Side-chain replacements in a minibinder against a Flavobacterium LTXXQ motif family protein

An arginine, offering both a positive charge and a long flank to pack against, marks one end of a largely helical site on the target, an LTXXQ motif family protein from Flavobacterium. The binder is a 94-residue minibinder. All structures here are predicted, and every binding outcome is computed from their interfaces rather than measured.

Target sequence: MKKFIALFFMIVSFSVAANAQDRQKEIAKKVQNDITALTAYIPLSDTQKVAIEKGLVMKHQNLSPELSEARKKELVKVVDHYLRAPLTQAQLQKLDANPKLVKQLVSE

Starting binder sequence: FAEQVERKGEALAELKRIVAVVAAGKAQGLPVERERQRLKRELDALAREVRALAAAIGEEEGRNPGKADEAFALRVTLADIHPQIFIALRQLDQ

Co-folded model of the target and the binder:
Amino acid sequence: MKKFIALFFMIVSFSVAANAQDRQKEIAKKVQNDITALTAYIPLSDTQKVAIEKGLVMKHQNLSPELSEARKKELVKVVDHYLRAPLTQAQLQKLDANPKLVKQLVSE
Amino acid sequence: FAEQVERKGEALAELKRIVAVVAAGKAQGLPVERERQRLKRELDALAREVRALAAAIGEEEGRNPGKADEAFALRVTLADIHPQIFIALRQLDQ
């Protein structure tokens, strides 16, 4: 009895770790897709990429159907802040010329 | 601007401490609803202040490009403060 309970806990723990790894891979892919779309439009330095990636990771970690409208609006503002903070004024002007891309990056 | 960014970080640290106390109280069944709503309003106000300060730094950088590296560091620091406000709000929602 005790051996089967211990084995069951080990199997459940292993499955939980595998599911967490799959979610992290999915988030990383979505972040890479976002970065690829952005850099195709605006070239970024490595420092700018690292800073913006923090916001994109946070977006994909937290965006869910269960998020209230108030919290979704705040998340979008946080991601928008991350997107804009490391950019130069010239890059910001170019970014604002493409509001469809901005919406994709901060809210989807 | 450096002093103002530091003060926003300090305000956030104090609010996070109070949020933790109130969340613990709620988990123990204490009647904390008024405190929860006050903290949500204060966190919302701090988020607005963080965004306004970031905008002000950006405007000053446009007038004084010789300080671009300092402005960059301050803008990124503020961007790192903003998500902590979101996390604190999520904690209060529970």
């Amino acid at each position: 009895m005790k051996k089967f309970i211990a084995l069951f806990f080990m199997i459940v723990s292993f499955s939980v770790a595998a599911n967490a790894q799959d979610r992290q891979k999915e988030i990383a892919k979505k972040v890479q897709n976002d970065i690829t779309a952005l850099t195709a439009y605006i070239p970024l330095s490595d420092t700018q990429k690292v800073a913006i990636e923090k916001g994109l990771v946070m977006k994909h970690q937290n965006l869910s159907p269960e998020l209230s409208e108030a919290r979704k609006k705040e998340l979008v503002k946080v991601v928008d802040h991350y997107l804009r903070a490391p950019l130069t004024q010239a890059q910001l002007q170019k970014l604002d010329a493409n509001p469809k891309l901005v919406k994709q990056l901060v809210s989807e | 601007f450096a002093e103002q960014v530091e003060r926003k970080g300090e305000a956030l640290a104090e609010l996070k401490r109070i949020v933790a106390v109130v969340a613990a109280g709620k988990a123990q069944g204490l009647p904390v609803e008024r405190e929860r709503q006050r903290l949500k309003r204060e966190l919302d106000a701090l988020a607005r202040e963080v965004r306004a300060l970031a905008a002000a730094i950006g405007e000053e950088e446009g007038r004084n490009p010789g300080k671009a590296d300092e402005a960059f560091a301050l803008r990124v620091t503020l961007a790192d403060i903003h998500p902590q406000i979101f996390i604190a709000l999520r904690q209060l929602d529970q």

That arginine is target R71. Binder helix 3 runs across the site from target P86 to R71, with helix 2 alongside. Each variant is made from and compared with the parent, the best design so far.

When R to Y at binder position 51 is applied, predicted binding weakens sharply. In the parent, this helix 2 arginine forms a salt bridge with target E74, despite lying near the positive target K77. The variant cannot be placed confidently on the target, plausibly because a neutral ring cannot maintain the charge pair.

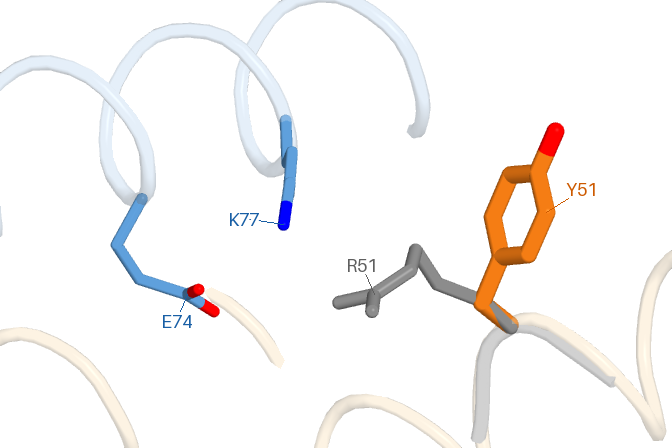
R to Y at position 51, overlaid on the parent's pose, with the old side chain gray, the new one orange, and target E74 and K77 blue. Each close-up shows one of several predicted models, with close polar atoms joined by dashes; only those that persist from model to model count as bonds in the text.

The next variant carries A to L at position 47, F to Y at 72 and D to Q at 93; its predicted binding is greatly diminished. In the parent, A47 grazes target E74, F72 rests on target T47 and P86, and D93 pairs with the charge of target R71. No reliable pose emerges. Losing the salt bridge may contribute, but the three effects cannot be separated.

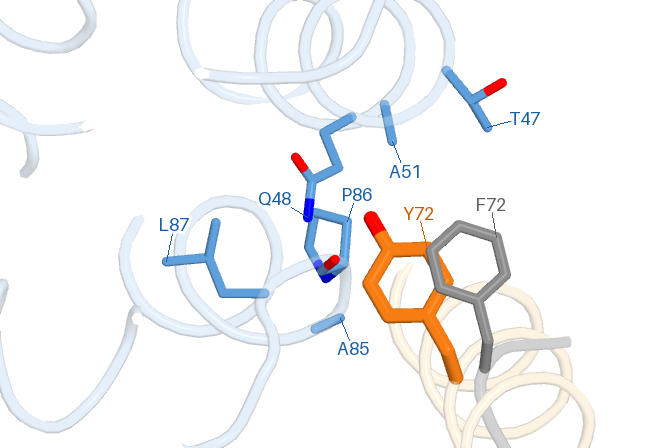
F to Y at position 72, overlaid on the parent's pose near target T47 and P86.

Incorporating F to S at position 86 is predicted to reduce affinity severely. The parent's ring, on helix 3, nestles among target M58, N62, R71, E74 and L75. A small polar serine would probably leave that space unfilled, and the modelled complex becomes uncertain.

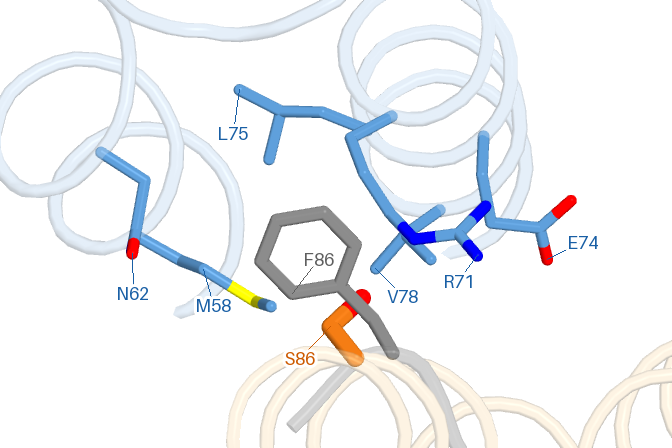
F to S at position 86, overlaid on the parent's pose among target M58, R71, E74 and L75.

The predicted binding outcome for G to N at position 58, relative to the parent, is a gain. Both residues only brush target Q89, so the contacts do not explain it. Replacing a flexible glycine may steady helix 2. N58 is carried forward.

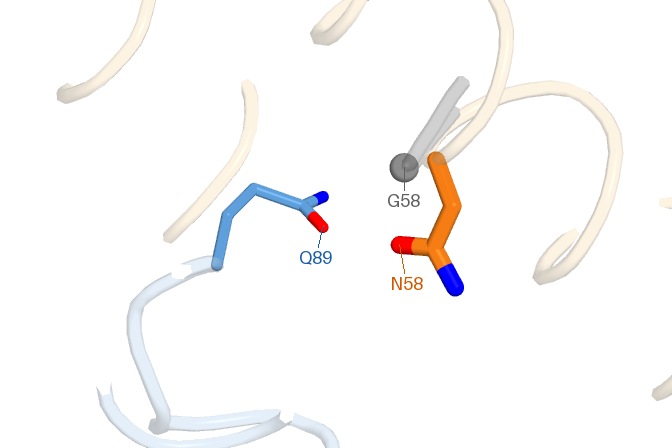
G to N at position 58, beside target Q89.

Binding is evaluated for H to R at position 82, which hurts it badly in the model. The binder's histidine lies against target K77, V78 and H81 and hydrogen bonds to H81. Arginine yields no dependable pose, perhaps because it is too long and brings a positive charge toward K77.

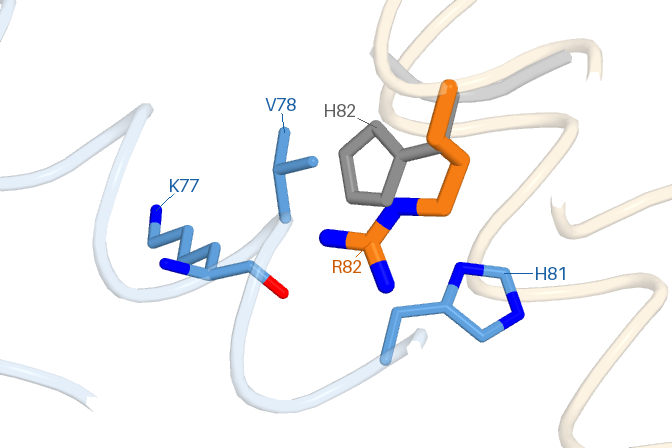
H to R at position 82, overlaid on the parent's pose by target K77, V78 and H81.

When L to F at position 78 is applied, binding is expected to weaken greatly. The leucine makes only glancing contact with target H81, yet the variant's placement is uncertain. That slight contact does not account for the loss, although a rigid ring may fit poorly at the interface edge.

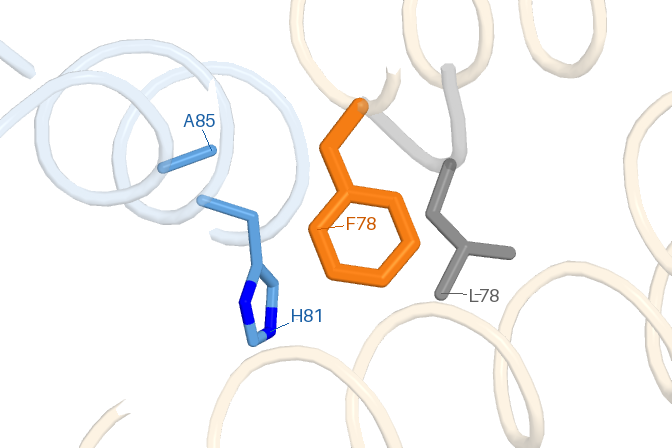
L to F at position 78, near target H81 and A85.

Another variant carries D to Y at position 44; its computed binding is much diminished. The aspartate on helix 2 has no persistent contact with the target, and the tyrosine variant has no trustworthy pose, so the contacts offer no explanation.

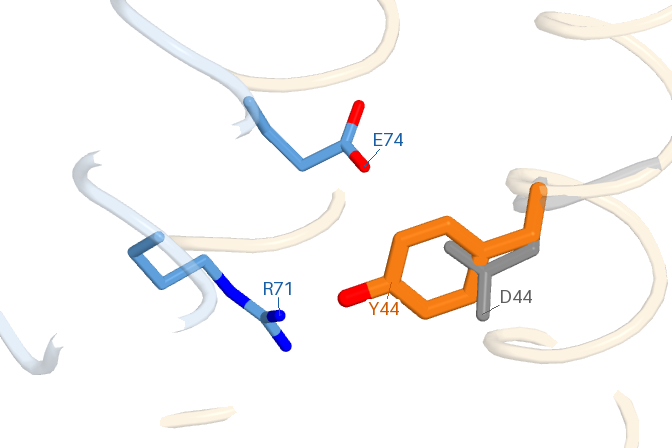
D to Y at position 44, overlaid on the parent's pose near target R71 and E74.

Incorporating R to E at position 90 is expected to reduce affinity steeply. The binder's arginine lies along target L67 and R71. Although glutamate might seem a good partner for R71, the variant does not dock convincingly, suggesting that the longer side chain's packing matters more here than an opposite charge.

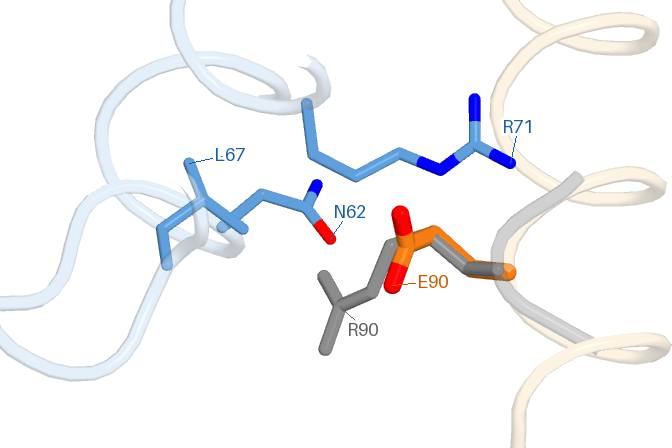
R to E at position 90, with target N62, L67 and R71.

Against the parent, the predicted binding outcome for P to G at position 83 is a large gain. Proline sits against target M58, V78 and Y82, which glycine hardly reaches. Elsewhere, binder V76 now meets target A51, and binder I87 takes over from F86 against target M58. Proline lacks the backbone hydrogen that a helix uses for bonding, so its removal may let helix 3 settle more favorably. G83 is carried forward.

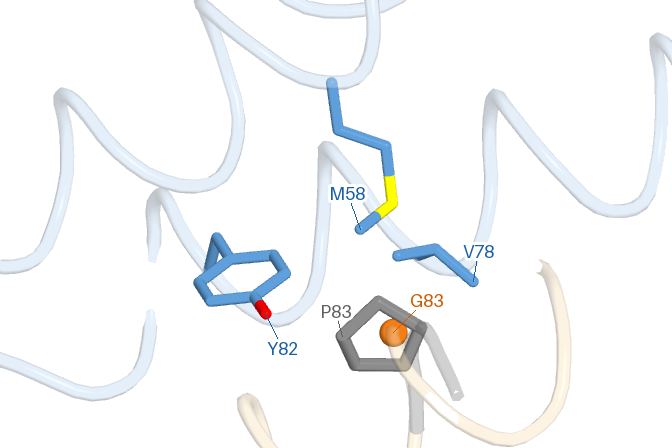
P to G at position 83, facing target M58, V78 and Y82.

Binding is evaluated on this new parent for D to Y at position 44, which is predicted to hurt it severely. Here the aspartate sits near the like charge of target E74, whereas tyrosine leans on E74 and hydrogen bonds to target R71. These contacts look favorable and leave the loss unexplained.

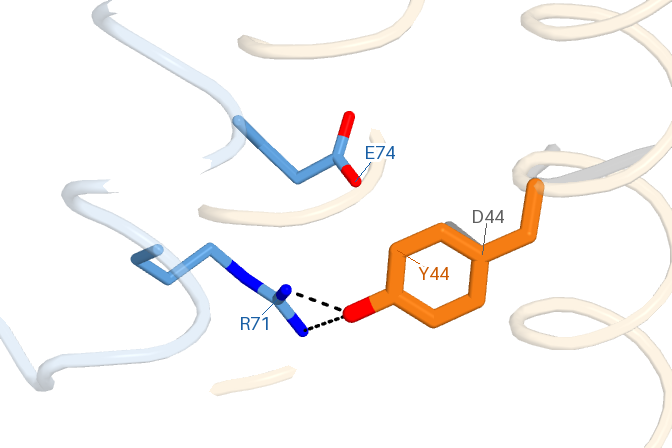
D to Y at position 44, beside target R71 and E74.

When F to A at position 86 is applied, modelled binding weakens sharply. The ring's packing with target N62, R71, E74 and L75 gives way to a faint touch on V78, and binder R90 loses target L67. Since alanine and serine both fare poorly, the likely cause is lost bulk rather than added polarity.

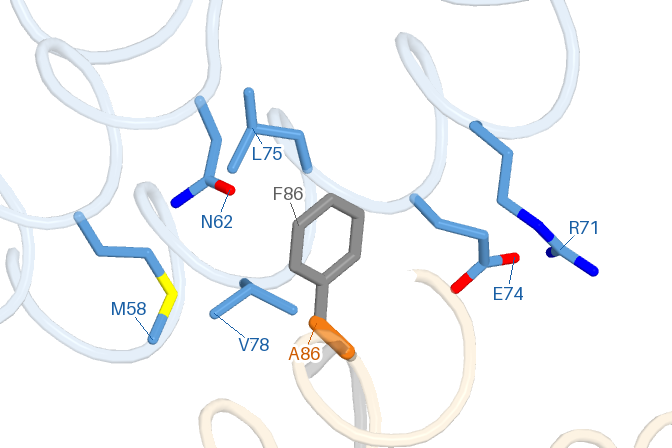
F to A at position 86, among target N62, R71, E74, L75 and V78.

The next variant carries L to E at position 78; its predicted binding is greatly diminished. Either side chain only skims target H81, so the contacts give no reason. Taken with the phenylalanine result, this suggests that leucine's shape and nonpolar character both matter, possibly within the binder's own fold.

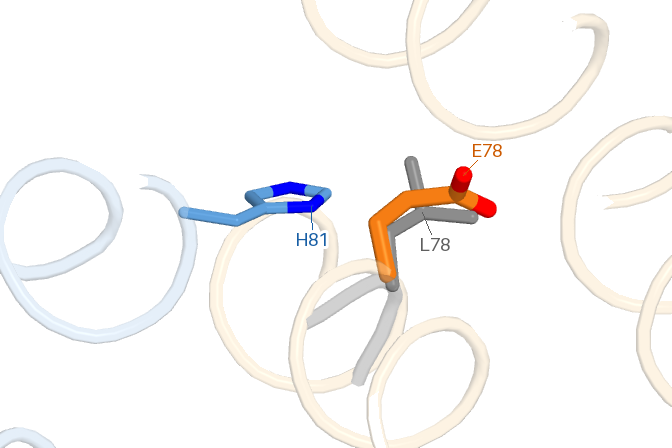
L to E at position 78, next to target H81.

Incorporating K to Y at position 40, D to I at 44 and H to T at 82 is predicted to reduce affinity greatly. Binder Y40 and I44 replace like-charge approaches to target R71 and E74 with packing, and binder F86 regains target M58. T82 keeps the contact with target V78 and the hydrogen bond to H81, but lacks histidine's packing against K77 and H81. That loss may outweigh the gains, though no replacement is isolated.

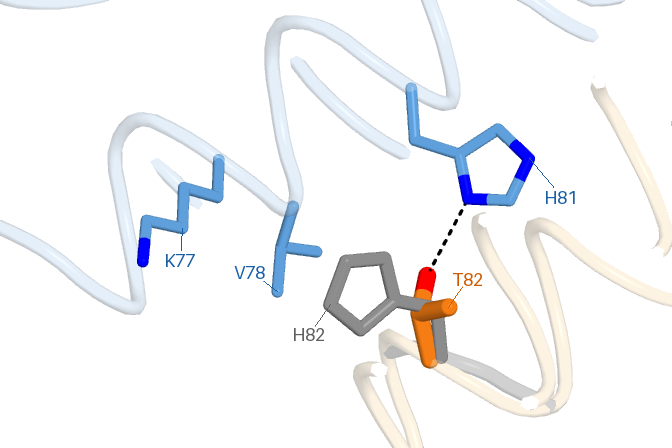
H to T at position 82, with target K77, V78 and H81.

The computed binding outcome for A to K at position 79, compared with the parent, is a heavy loss. The alanine's methyl group tucks against target H81 and Y82. Lysine leaves the pose unresolved, probably because a long, charged chain cannot fit where the helices approach so closely.

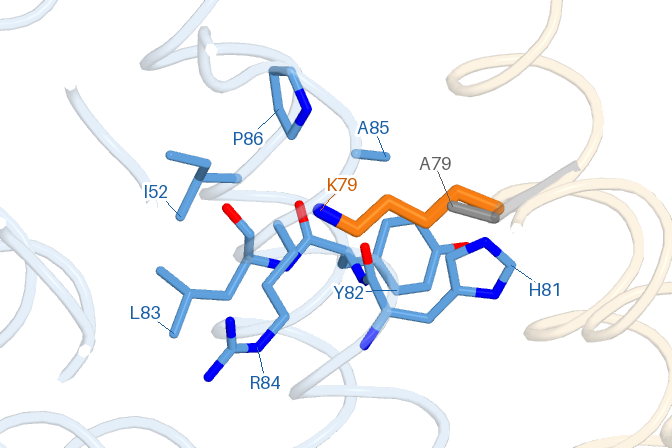
A to K at position 79, overlaid on the parent's pose by target H81, Y82 and A85.

Binding is evaluated for K to G at position 40, D to Y at 44 and F to R at 72, which together help it in the model. G40 makes no lasting contact but removes a positive charge near target R71. Y44 again replaces a like-charge approach to target E74 with packing and hydrogen bonds to R71, while R72 rests on target T88 instead of T47 and P86.

Elsewhere, binder R51 gains packing with target K77, binder N58 and E61 engage target Q89, and binder V76 leaves target A51. Y44 alone fares poorly on two parents, so its effect appears to depend on its companions, and none of the three can take sole credit. All are carried forward.

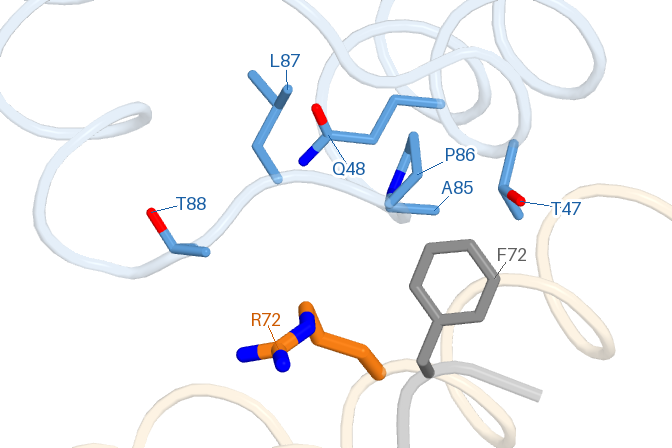
F to R at position 72, near target T47, P86 and T88.

When E to A at position 61 is applied, predicted binding persists essentially unchanged. The glutamate touches and hydrogen bonds to target Q89, while alanine has no consistent contact, suggesting that this interaction adds little. The parent is retained.

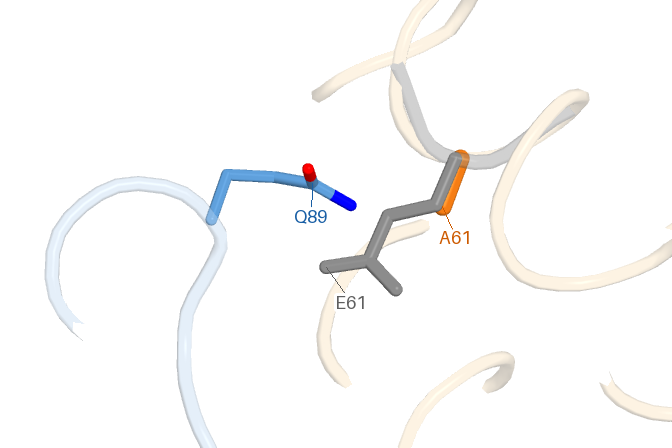
E to A at position 61, beside target Q89.

Another variant carries E to I at position 61; its computed binding is roughly preserved. Isoleucine keeps the packing against target Q89 without the hydrogen bond, consistent with a tolerant position. The parent keeps E61.

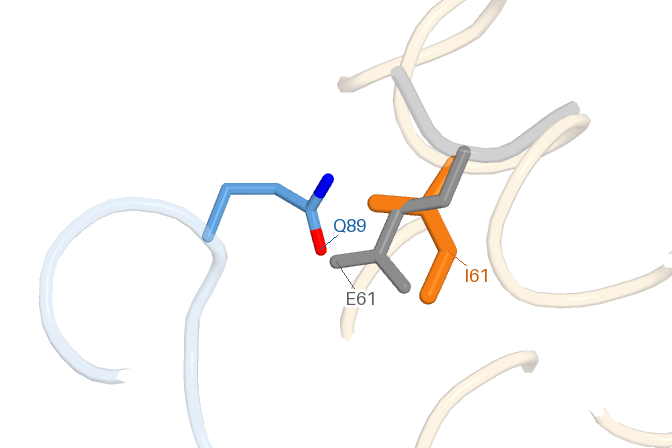
E to I at position 61, beside target Q89.

Incorporating Y to D at position 44, R to K at 75 and D to Y at 80 is not expected to alter affinity appreciably. D44 gives up the hydrogen bond to target R71 and returns a negative charge near target E74. K75 still touches target A85 but lacks arginine's hydrogen bonds to the backbone of R84 and L87. Y80 trades a salt bridge with target K54 and a hydrogen bond to Y82 for packing against both, and binder H82 loses a hydrogen bond to target E74. Gains and losses may cancel, so no single replacement is shown to be neutral. The parent stands.

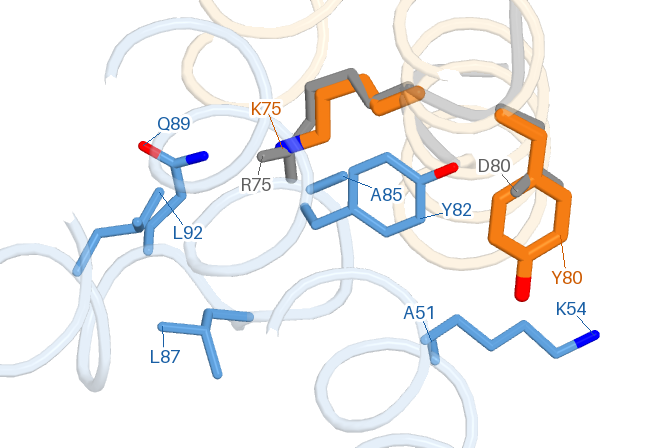
R to K at position 75 and D to Y at 80, with target K54, Y82, A85 and L87.

The best design overall carries G40, Y44, N58, R72 and G83. It ranks far above the start in predicted binding, and its interface is modelled with confidence.

Final binder sequence: FAEQVERKGEALAELKRIVAVVAAGKAQGLPVERERQRLGRELYALAREVRALAAAINEEEGRNPGKADEARALRVTLADIHGQIFIALRQLDQ

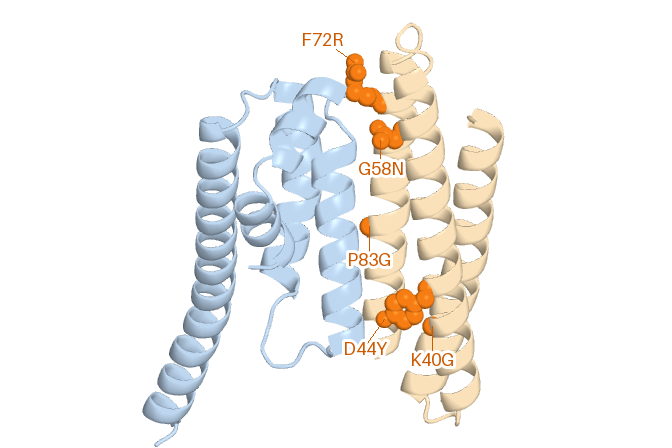
The whole final complex, with the target pale blue, the binder pale orange, and side chains that differ from the start as orange spheres.

For this target, the predictions favor an interface carried by binder helix 3. It has a large ring at position 86 among target M58, R71 and L75, histidine at 82 against target V78 and H81, a small side chain at 79, and glycine rather than proline at 83. They also favor leucine at 78, arginine at 90 along target L67, and arginine at 51 on helix 2, paired with target E74. Binder R75, D80 and D93 supply hydrogen bonds or salt bridges, though none is tested alone, and position 61 is permissive.

The predictions argue against shrinking binder position 86, placing long positive side chains at 79 or 82, reversing the charge at 90, or using tyrosine at 51 or phenylalanine or glutamate at 78. Among these variants, they favor tyrosine at 44 only in company with glycine at 40 and arginine at 72.